Our target is a cupin type-2 domain-containing protein from Flavihumibacter, possibly a single domain of it, and our starting design is an antibody Fv.

Target: MLHLNDIPAKEFLPGLFGKMLHGESSTLGVWEIRKGAVIPEHSHVNEQITYITEGELQMTIGGKTTVFGPGNVQVIPPNVPHSGLALTDCRVIDSWTPVREAYR

Starting design: VH: EVKLEESGGGLVQPGGSMKLSCAASGFTFELFLMDWVRQSPEKGLEWVAEIFVKSYGYATNYAESVKGRFTISRDDSRSVVYLQMNNLKPEDTGIYYCTGQILRYWGQGTTLTVSS VL: DIVLTQSPASLAVSLGQRATISCRASESLYKGFSSYLNWFQQKAGQPPKFLIYAASSLESGVPARFSGSGSGTDFSLIIHPVEEDDTAVYFCQQTKRDPYTFGGGTKLEIK

Co-folded model of the target and the binder:
Amino acid sequence: MLHLNDIPAKEFLPGLFGKMLHGESSTLGVWEIRKGAVIPEHSHVNEQITYITEGELQMTIGGKTTVFGPGNVQVIPPNVPHSGLALTDCRVIDSWTPVREAYR
Amino acid sequence: EVKLEESGGGLVQPGGSMKLSCAASGFTFELFLMDWVRQSPEKGLEWVAEIFVKSYGYATNYAESVKGRFTISRDDSRSVVYLQMNNLKPEDTGIYYCTGQILRYWGQGTTLTVSS
Amino acid sequence: DIVLTQSPASLAVSLGQRATISCRASESLYKGFSSYLNWFQQKAGQPPKFLIYAASSLESGVPARFSGSGSGTDFSLIIHPVEEDDTAVYFCQQTKRDPYTFGGGTKLEIK
């Protein structure tokens, strides 16, 4: 059993601080995203499930822009382009299947 | 390369008005939260105003000392941030900096002097 | 408002030596995974330049002789070894909550 405090945070992009837990088939990521941080448009083969627990995050997914708040969840299918802008400080939980090798 | 260029400063009498402009380039302007920060010998560096992006209704926040007198706005098609300053006071004197991405990027500043 | 108190107000350091600049916050700046304390350098006649964010993370292009430490309320900016180009005023700044606030500055001179 791991506690989140035992996982070191890493800055993956400016203002995007994450803790990653890699299983055999999936990755769980816990993010703190600083207000004003920009997440450039990207895509990946992994199916992603995004869960906003705190803050307001603008997301553009497949060309559609919306503002996600606490409690919002979204499936991002494989290879769908997506980007983000933190309108406040945010706490976000992502899962990826298969394992997000880029974050190892 | 991020560039921010302020203009519109100068000398103005107390009670007067002035509008500052900030031309931005080198980034996707509509994705950046923008701020004004001022600097004076008496008060040092002082945050003045912020403006959010279109998806957040261009929401704004102001320092208490300027509420009701200053208005921040933006024109995404021109990549410009404005600061309309009304009912100016001597204590508003200083160098005004346009900043982006929560004070990460700074322009060179434009000087406002409020004096009789 | 979060008050940031810097010390010393000025500092003279010999070329090649260590400079240490302190910043104390009136409340903890830690939230989530990091502290919301930044450091800026301002050379005469220039705007502030972003140096360090999250207490210890160097902005791209900042020399490795700059470092930041601390968490919570007590923070330090360390310059080692000090070079001629480091003559400037250094400010700490917080973005934990509105209004964003700055320290009063520390003037560094090379003697």

Every structure and outcome here is a model's prediction, untested by experiment. Numbering runs sequentially along each chain, without an antibody scheme. Antibody residues are marked heavy-chain or light-chain; all others are the target's.

The heavy chain gathers around target K35, forming a salt bridge through heavy-chain E50, and reaches across to V38, L85 and L87. Light-chain F33 lies against a strand surface that includes F17, K19, V30 and E32, while its neighbours in CDR-L1 meet R34 and D89. We compare each mutant with the incumbent, the best design so far.

## Mutant 1

We change R to Y at heavy-chain position 104, K to R at light-chain 31 and S to N at light-chain 35. The arginine grazes P14, the lysine packs and pairs with D89, and the serine makes a backbone hydrogen bond to R34.

The mutant ranks much lower. Light-chain R31 keeps the salt bridge, but the other new residues find no steady partner, and light-chain S34 also releases R34. A looser hold on R34 may be responsible.

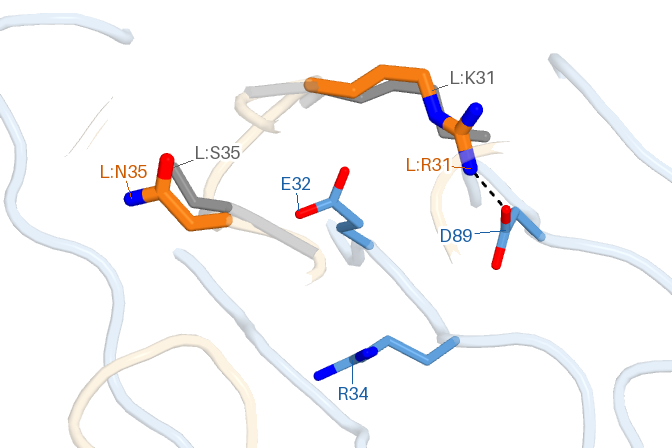
K to R at light-chain 31 and S to N at light-chain 35 near E32, R34 and D89, with old side chains gray, new ones orange and target residues blue. In every panel, a dashed line is a polar contact in that particular model; only those that persist from model to model count as bonds in the text.

## Mutant 2

Next come F to Y at heavy-chain 32, which touches V38, and L to I at heavy-chain 33, which touches K35 and L85. We also change Y to D at light-chain 36, where the tyrosine hydrogen-bonds to E32 and lies against R34 and D89.

This combination is predicted to be deleterious. V38 stays covered, but the isoleucine misses L85. The aspartate pairs with R34 while sitting close to D89, so repulsion may offset the gain.

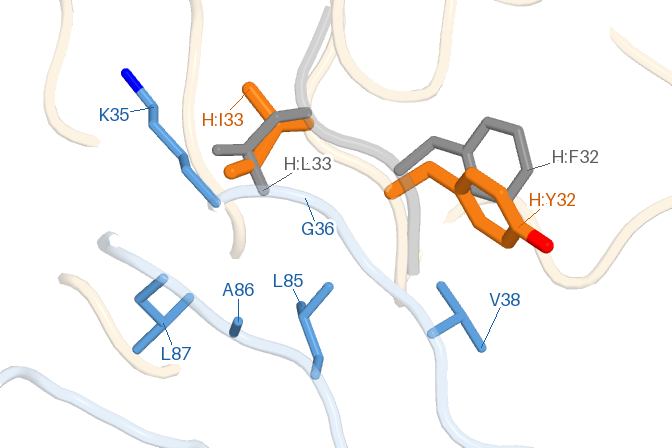
L to I at heavy-chain 33 and F to Y at heavy-chain 32, with K35, V38, L85 and L87.

## Mutant 3

In the heavy chain we change L to I at positions 31 and 33, and I to V at 102. The first leucine only brushes V38, Q58 and L85; the second rests on K35 and L85; the isoleucine rests on K35.

The mutant ranks higher, and all three changes enter the incumbent. Heavy-chain I31 takes over V38 from heavy-chain F32, heavy-chain I33 meets K35 and L87, and heavy-chain V102 stays on K35. Heavy-chain F52 and Y56 gain L87 and V67 respectively. Reshaping these nonpolar side chains probably improves the fit collectively.

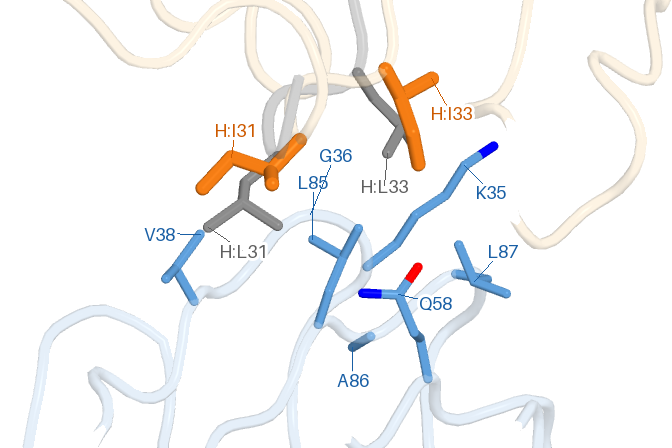
L to I at heavy-chain 31 and 33, with K35, V38, L85 and L87.

## Mutant 4

Now we try I to T at heavy-chain 31, Y to N at heavy-chain 56 and G to I at light-chain 32. The isoleucine covers V38, the tyrosine covers E56, V67 and L87, and the glycine hardly reaches E32 and R91.

The result ranks lower. The new isoleucine packs against E32 and R91, but light-chain F33 loses R91, and both smaller, polar replacements nearly leave the surface. Lost nonpolar packing is a likely cost.

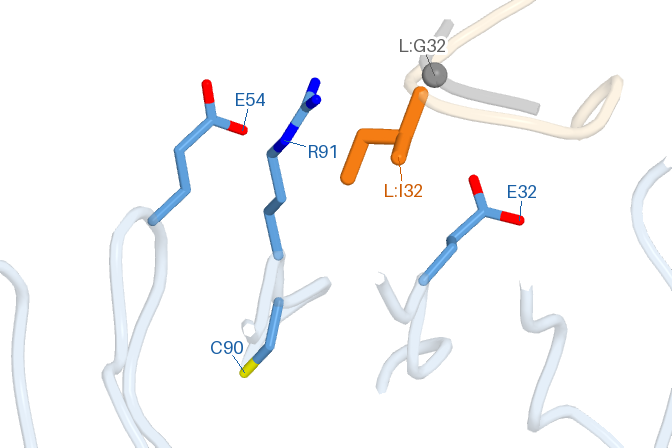
G to I at light-chain 32, with E32, E54, C90 and R91.

## Mutant 5

Here we make F to W at heavy-chain 52, Y to V at light-chain 36 and Y to L at light-chain 100. The phenylalanine contacts K35 and L87, the first tyrosine contacts E32, R34 and D89, and the second hydrogen-bonds to K35.

The prediction is strongly deleterious, and the antibody has no reliable placement. Losing the tyrosine hydroxyls or crowding K35 could matter, but we cannot read the contacts.

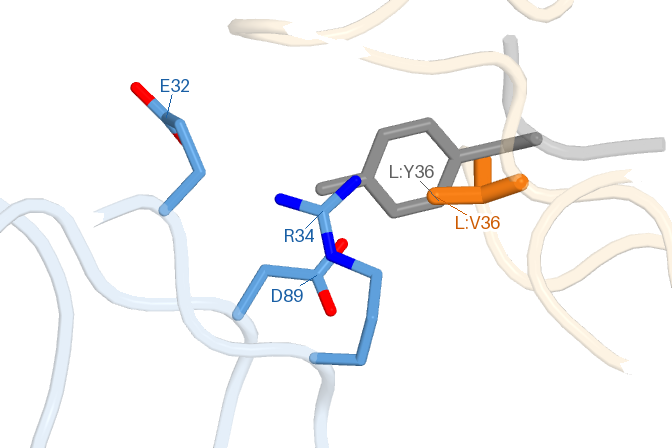
Y to V at light-chain 36, with E32, R34 and D89.

## Mutant 6

We return I to L at heavy-chain 33, on K35 and L87. In the light chain, we change F to E at 33, on the broad strand patch, and Y to W at 36, on E32, R34 and D89.

This ranks far lower, and the antibody shifts. The leucine meets K35 and G36, the tryptophan retains only R34, and the glutamate pairs with K19. That salt bridge seems a poor substitute for the ring's extensive packing.

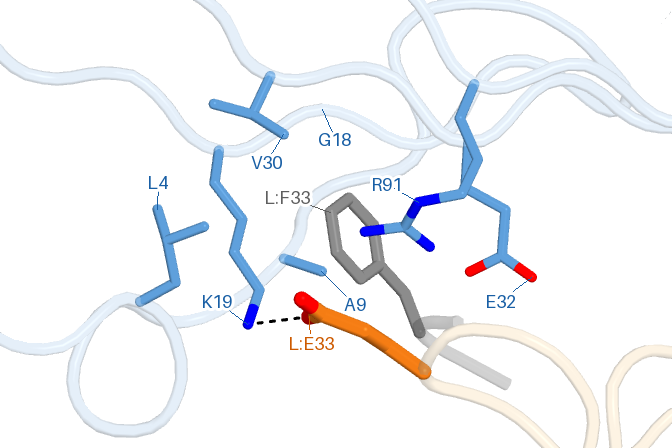
F to E at light-chain 33, with A9, K19, V30, E32 and R91.

## Mutant 7

The changes are I to E at heavy-chain 31, Y to Q at light-chain 36 and Y to K at light-chain 100. The old residues contact, respectively, V38, the cluster of E32, R34 and D89, and K35.

Together they are predicted to be strongly deleterious. The glutamine hydrogen-bonds to R34, but the glutamate abandons V38, and light-chain F33 and S34 lose their hydrogen bonds to E32. The new lysine puts positive charge beside K35, probably adding repulsion.

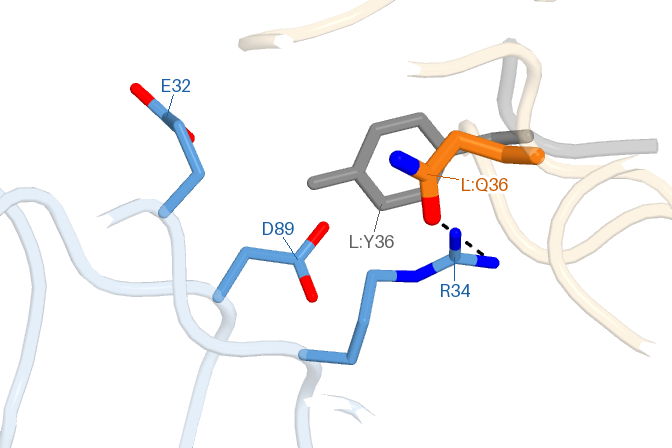
Y to Q at light-chain 36, with E32, R34 and D89.

## Mutant 8

In the light chain we change F to W at 33, S to T at 34 and T to D at 95. The phenylalanine covers the strand patch, the serine hydrogen-bonds to E32 and R34, and the threonine skims R34 and D89.

This set is predicted to be beneficial and joins the incumbent. The tryptophan holds the patch except for L4, the new threonine keeps R34 and packs against F17, and the aspartate forms a salt bridge with R34. Added packing and complementary charge plausibly outweigh what is lost, including the contact between light-chain Y36 and E32.

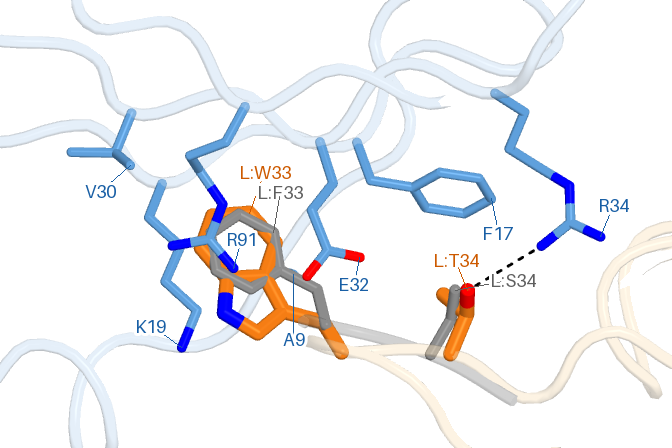
F to W at light-chain 33 and S to T at light-chain 34, with F17, K19, V30, E32 and R34.

## Mutant 9

We introduce G to N at heavy-chain 57, S to D at light-chain 35 and E to Q at light-chain 59. Only the serine approaches the target, brushing R34.

The outcome is essentially neutral, so the incumbent stays. Light-chain T34 gains a backbone hydrogen bond to E32, but the replacements remain as detached as their predecessors, which probably explains the indifference.

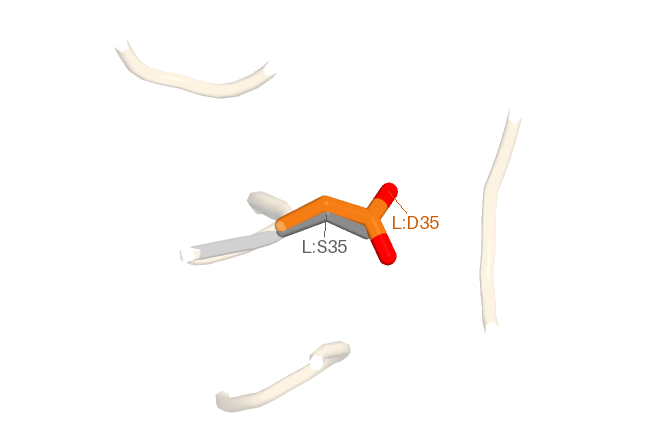
S to D at light-chain 35, with no target residue close enough to draw.

## Mutant 10

Again we change S to D at light-chain 35, beside R34, now with Q to N at heavy-chain 101 and S to I at light-chain 57. The glutamine hydrogen-bonds to the backbone of G36, and the latter serine to E11.

The mutant ranks about level and is not kept. The isoleucine packs against F17 and the aspartate makes a backbone hydrogen bond to R34. However, the shorter asparagine scarcely reaches G36, and heavy-chain I31 leaves V38. Gains and losses may cancel.

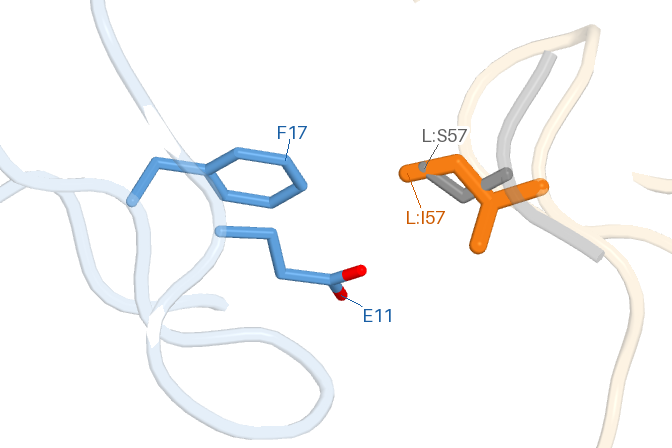
S to I at light-chain 57, with E11 and F17.

## Mutant 11

Along the light chain we make T to S at 34, S to D at 35 and Y to L at 36. All three old residues border R34; the threonine also touches F17, and the tyrosine D89.

These changes rank lower. The serine loses F17 and the hydrogen bond to R34, the aspartate has no steady partner, and the leucine keeps only R34. Light-chain D95 loses its salt bridge too, suggesting that the contacts around R34 support one another.

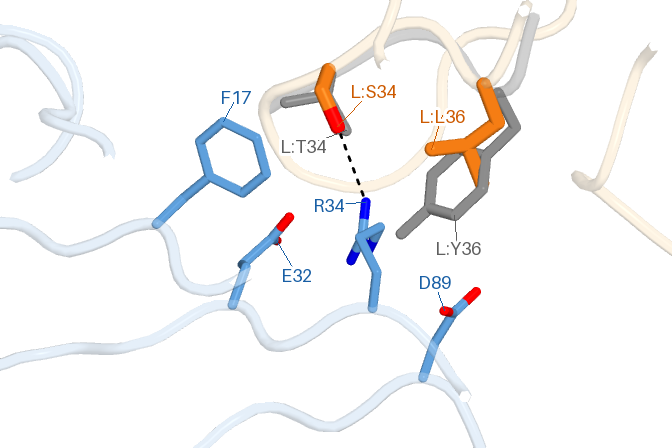
Y to L at light-chain 36 and T to S at light-chain 34, with F17, E32, R34 and D89.

## Mutant 12

Take F to L at heavy-chain 52, W to Q at light-chain 33 and Y to D at light-chain 36. These rings cover, respectively, K35 and L87, the strand patch, and R34 and D89.

The mutant falls far below the incumbent. The leucine loses K35, and the glutamine retains only K19 and E32. The aspartate again pairs with R34 close to D89, which loses its salt bridge to light-chain K31. Reduced packing and repulsion probably both contribute.

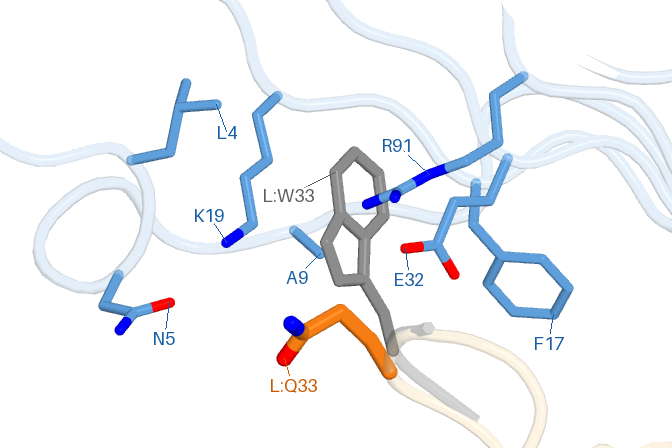
W to Q at light-chain 33, with A9, F17, K19, E32 and R91.

## Mutant 13

Our light-chain changes are W to Y at 33, T to S at 34 and S to I at 35. The tryptophan spans the strand patch, the threonine holds F17 and R34, and the serine grazes R34.

We get a strongly deleterious prediction. The tyrosine hydrogen-bonds to the backbones of F17, V30 and E32, but stops packing against G18, V30, W31 and R91. The new serine and isoleucine make only backbone hydrogen bonds, to E32 and R34 respectively. Broad packing may matter more here than extra hydrogen bonds.

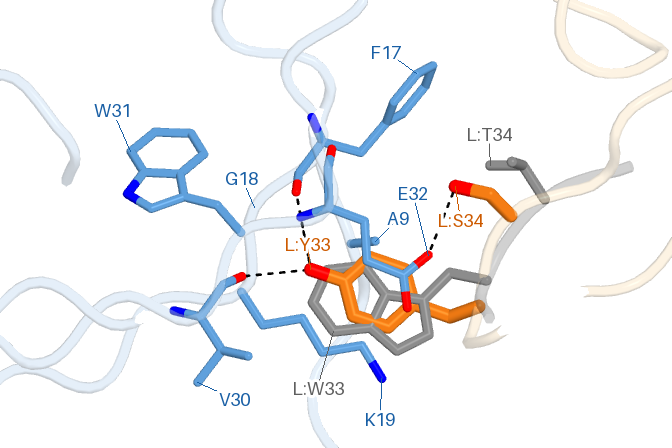
W to Y at light-chain 33 and T to S at light-chain 34, with F17, K19, V30 and E32.

## Mutant 14

We combine S to R at heavy-chain 55, S to T at light-chain 35 and Y to G at light-chain 36. The first serine hydrogen-bonds and packs with Q58, the second brushes R34, and the tyrosine covers R34 and D89.

The ranking is much lower, with no trustworthy arrangement of the complex. Arginine may crowd Q58 and glycine may loosen its loop, though both explanations are conjecture.

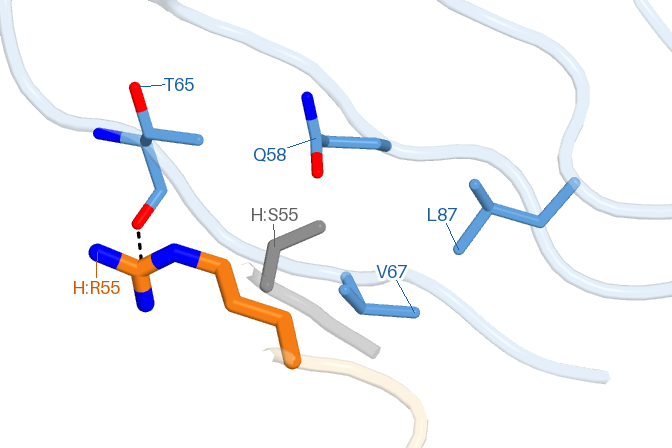
S to R at heavy-chain 55, with Q58, T65, V67 and L87.

## Mutant 15

In the heavy chain we try I to R at 33, Y to L at 56 and V to I at 102. The isoleucine touches K35 and L87, the tyrosine E56, V67 and L87, and the valine K35.

This is predicted to be highly deleterious, and the antibody moves. The arginine finds no steady contact, the leucine lands on K35 and L87, and the new isoleucine on R34. Heavy-chain E50 loses its salt bridge. Positive charge near K35 could be driving the rearrangement.

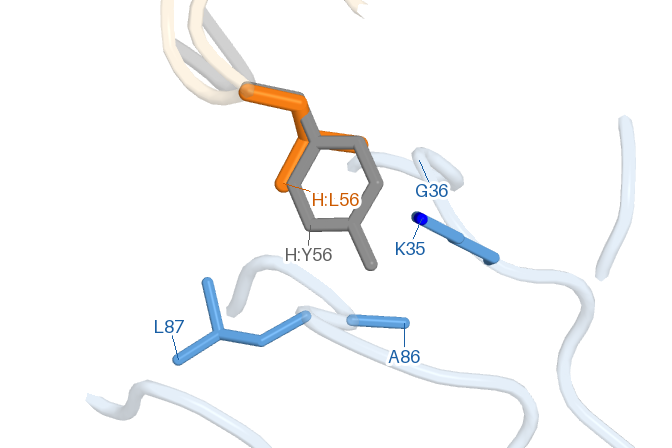
Y to L at heavy-chain 56, with K35, G36, A86 and L87, and the old binder laid onto the new pose.

## Mutant 16

Consider E to L at heavy-chain 50, Y to F at heavy-chain 56 and Y to V at light-chain 36. The glutamate pairs with K35, the first tyrosine covers E56, V67 and L87, and the second covers R34 and D89.

The trio ranks far lower. The leucine hardly meets K35, the phenylalanine keeps only L87, and the valine only R34. Heavy-chain I33 also slips off K35. Removing that lysine's charge partner is a plausible cause, though not isolated.

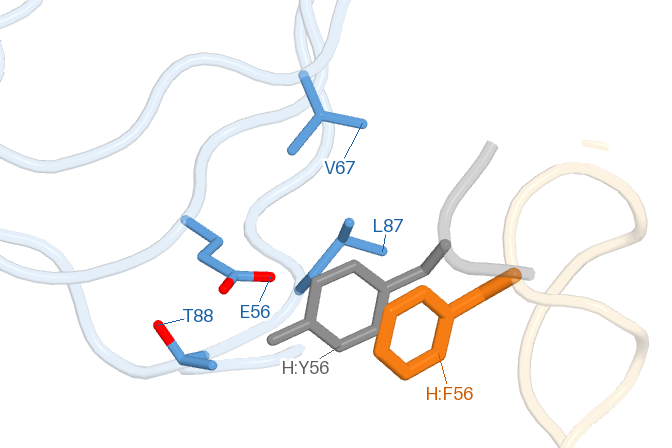
Y to F at heavy-chain 56, with E56, V67, L87 and T88.

## Mutant 17

We change I to F at heavy-chain 33, Q to G at heavy-chain 101 and D to T at light-chain 95. The isoleucine rests on K35 and L87, the glutamine hydrogen-bonds to G36, and the aspartate pairs with R34.

The predicted effect is deleterious. The phenylalanine adds G36 to its contacts, but heavy-chain F52 loses L87. Glycine and threonine give up the hydrogen bond and salt bridge, probably costing more than the ring supplies.

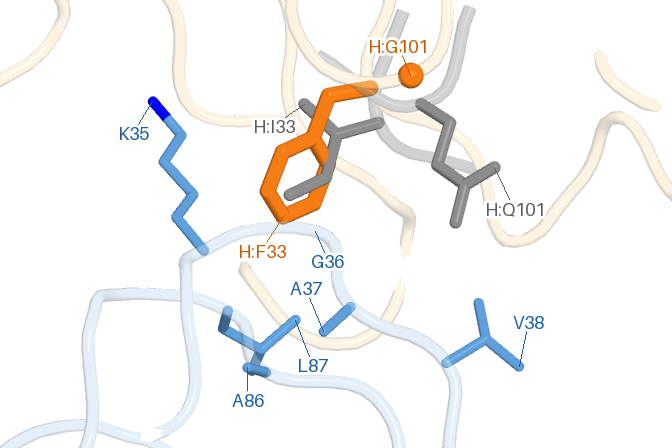
I to F at heavy-chain 33 and Q to G at heavy-chain 101, with K35, G36, V38 and L87.

## Mutant 18

Here we make G to N at heavy-chain 57, S to I at light-chain 57 and D to L at light-chain 98. Only the serine has a steady contact, its hydrogen bond to E11.

The mutant ranks higher and becomes the incumbent. The isoleucine packs against E11 and F17, light-chain S35 regains its backbone hydrogen bond to R34, and the other replacements stay off the target. The packing may help, but this isoleucine also appears in neutral mutant 10, so we cannot give it sole credit.

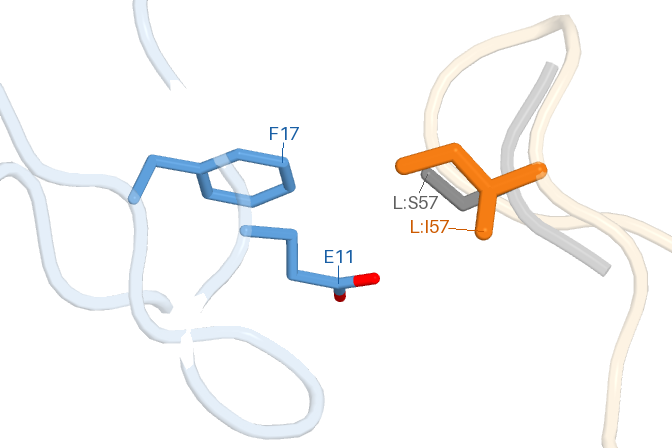
S to I at light-chain 57, with E11 and F17.

## What the target wants

The best design carries the changes of mutants 3, 8 and 18. It ranks far higher than the start, and its interface is confidently predicted.

Final design: VH: EVKLEESGGGLVQPGGSMKLSCAASGFTFEIFIMDWVRQSPEKGLEWVAEIFVKSYNYATNYAESVKGRFTISRDDSRSVVYLQMNNLKPEDTGIYYCTGQVLRYWGQGTTLTVSS VL: DIVLTQSPASLAVSLGQRATISCRASESLYKGWTSYLNWFQQKAGQPPKFLIYAASILESGVPARFSGSGSGTDFSLIIHPVEEDDTAVYFCQQDKRLPYTFGGGTKLEIK

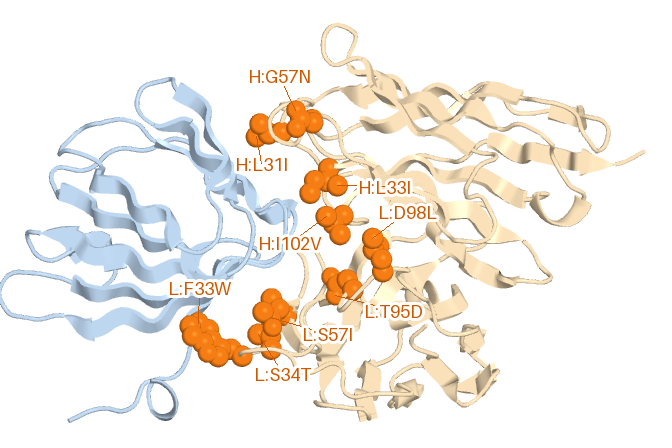
The final complex, target pale blue and binder pale orange, with side chains that differ from the start as orange spheres.

Because changes always arrive in groups, the lessons about single positions are inferences. The predictions favor a large, mostly nonpolar ring at light-chain 33, with tryptophan in the best design, and further packing on F17 from light-chain T34 and I57. Around the oppositely charged R34 and D89, they favor light-chain D95 and K31 as partners, with light-chain Y36 lying across both. Every mutant replacing that tyrosine ranks lower.

Target K35 appears to want an acid at heavy-chain 50, a hydrogen bond from light-chain Y100, and nonpolar walls from heavy-chain I33, F52 and V102. Nearby, the predictions favor heavy-chain I31 on V38, heavy-chain V53 on L85, heavy-chain Y56 over V67 and L87, and hydrogen bonds from heavy-chain S55 to Q58 and heavy-chain Q101 to G36.

They disfavor positive charge beside K35, an acid at light-chain 36 beside D89, and trading broad aromatic packing for a few polar contacts.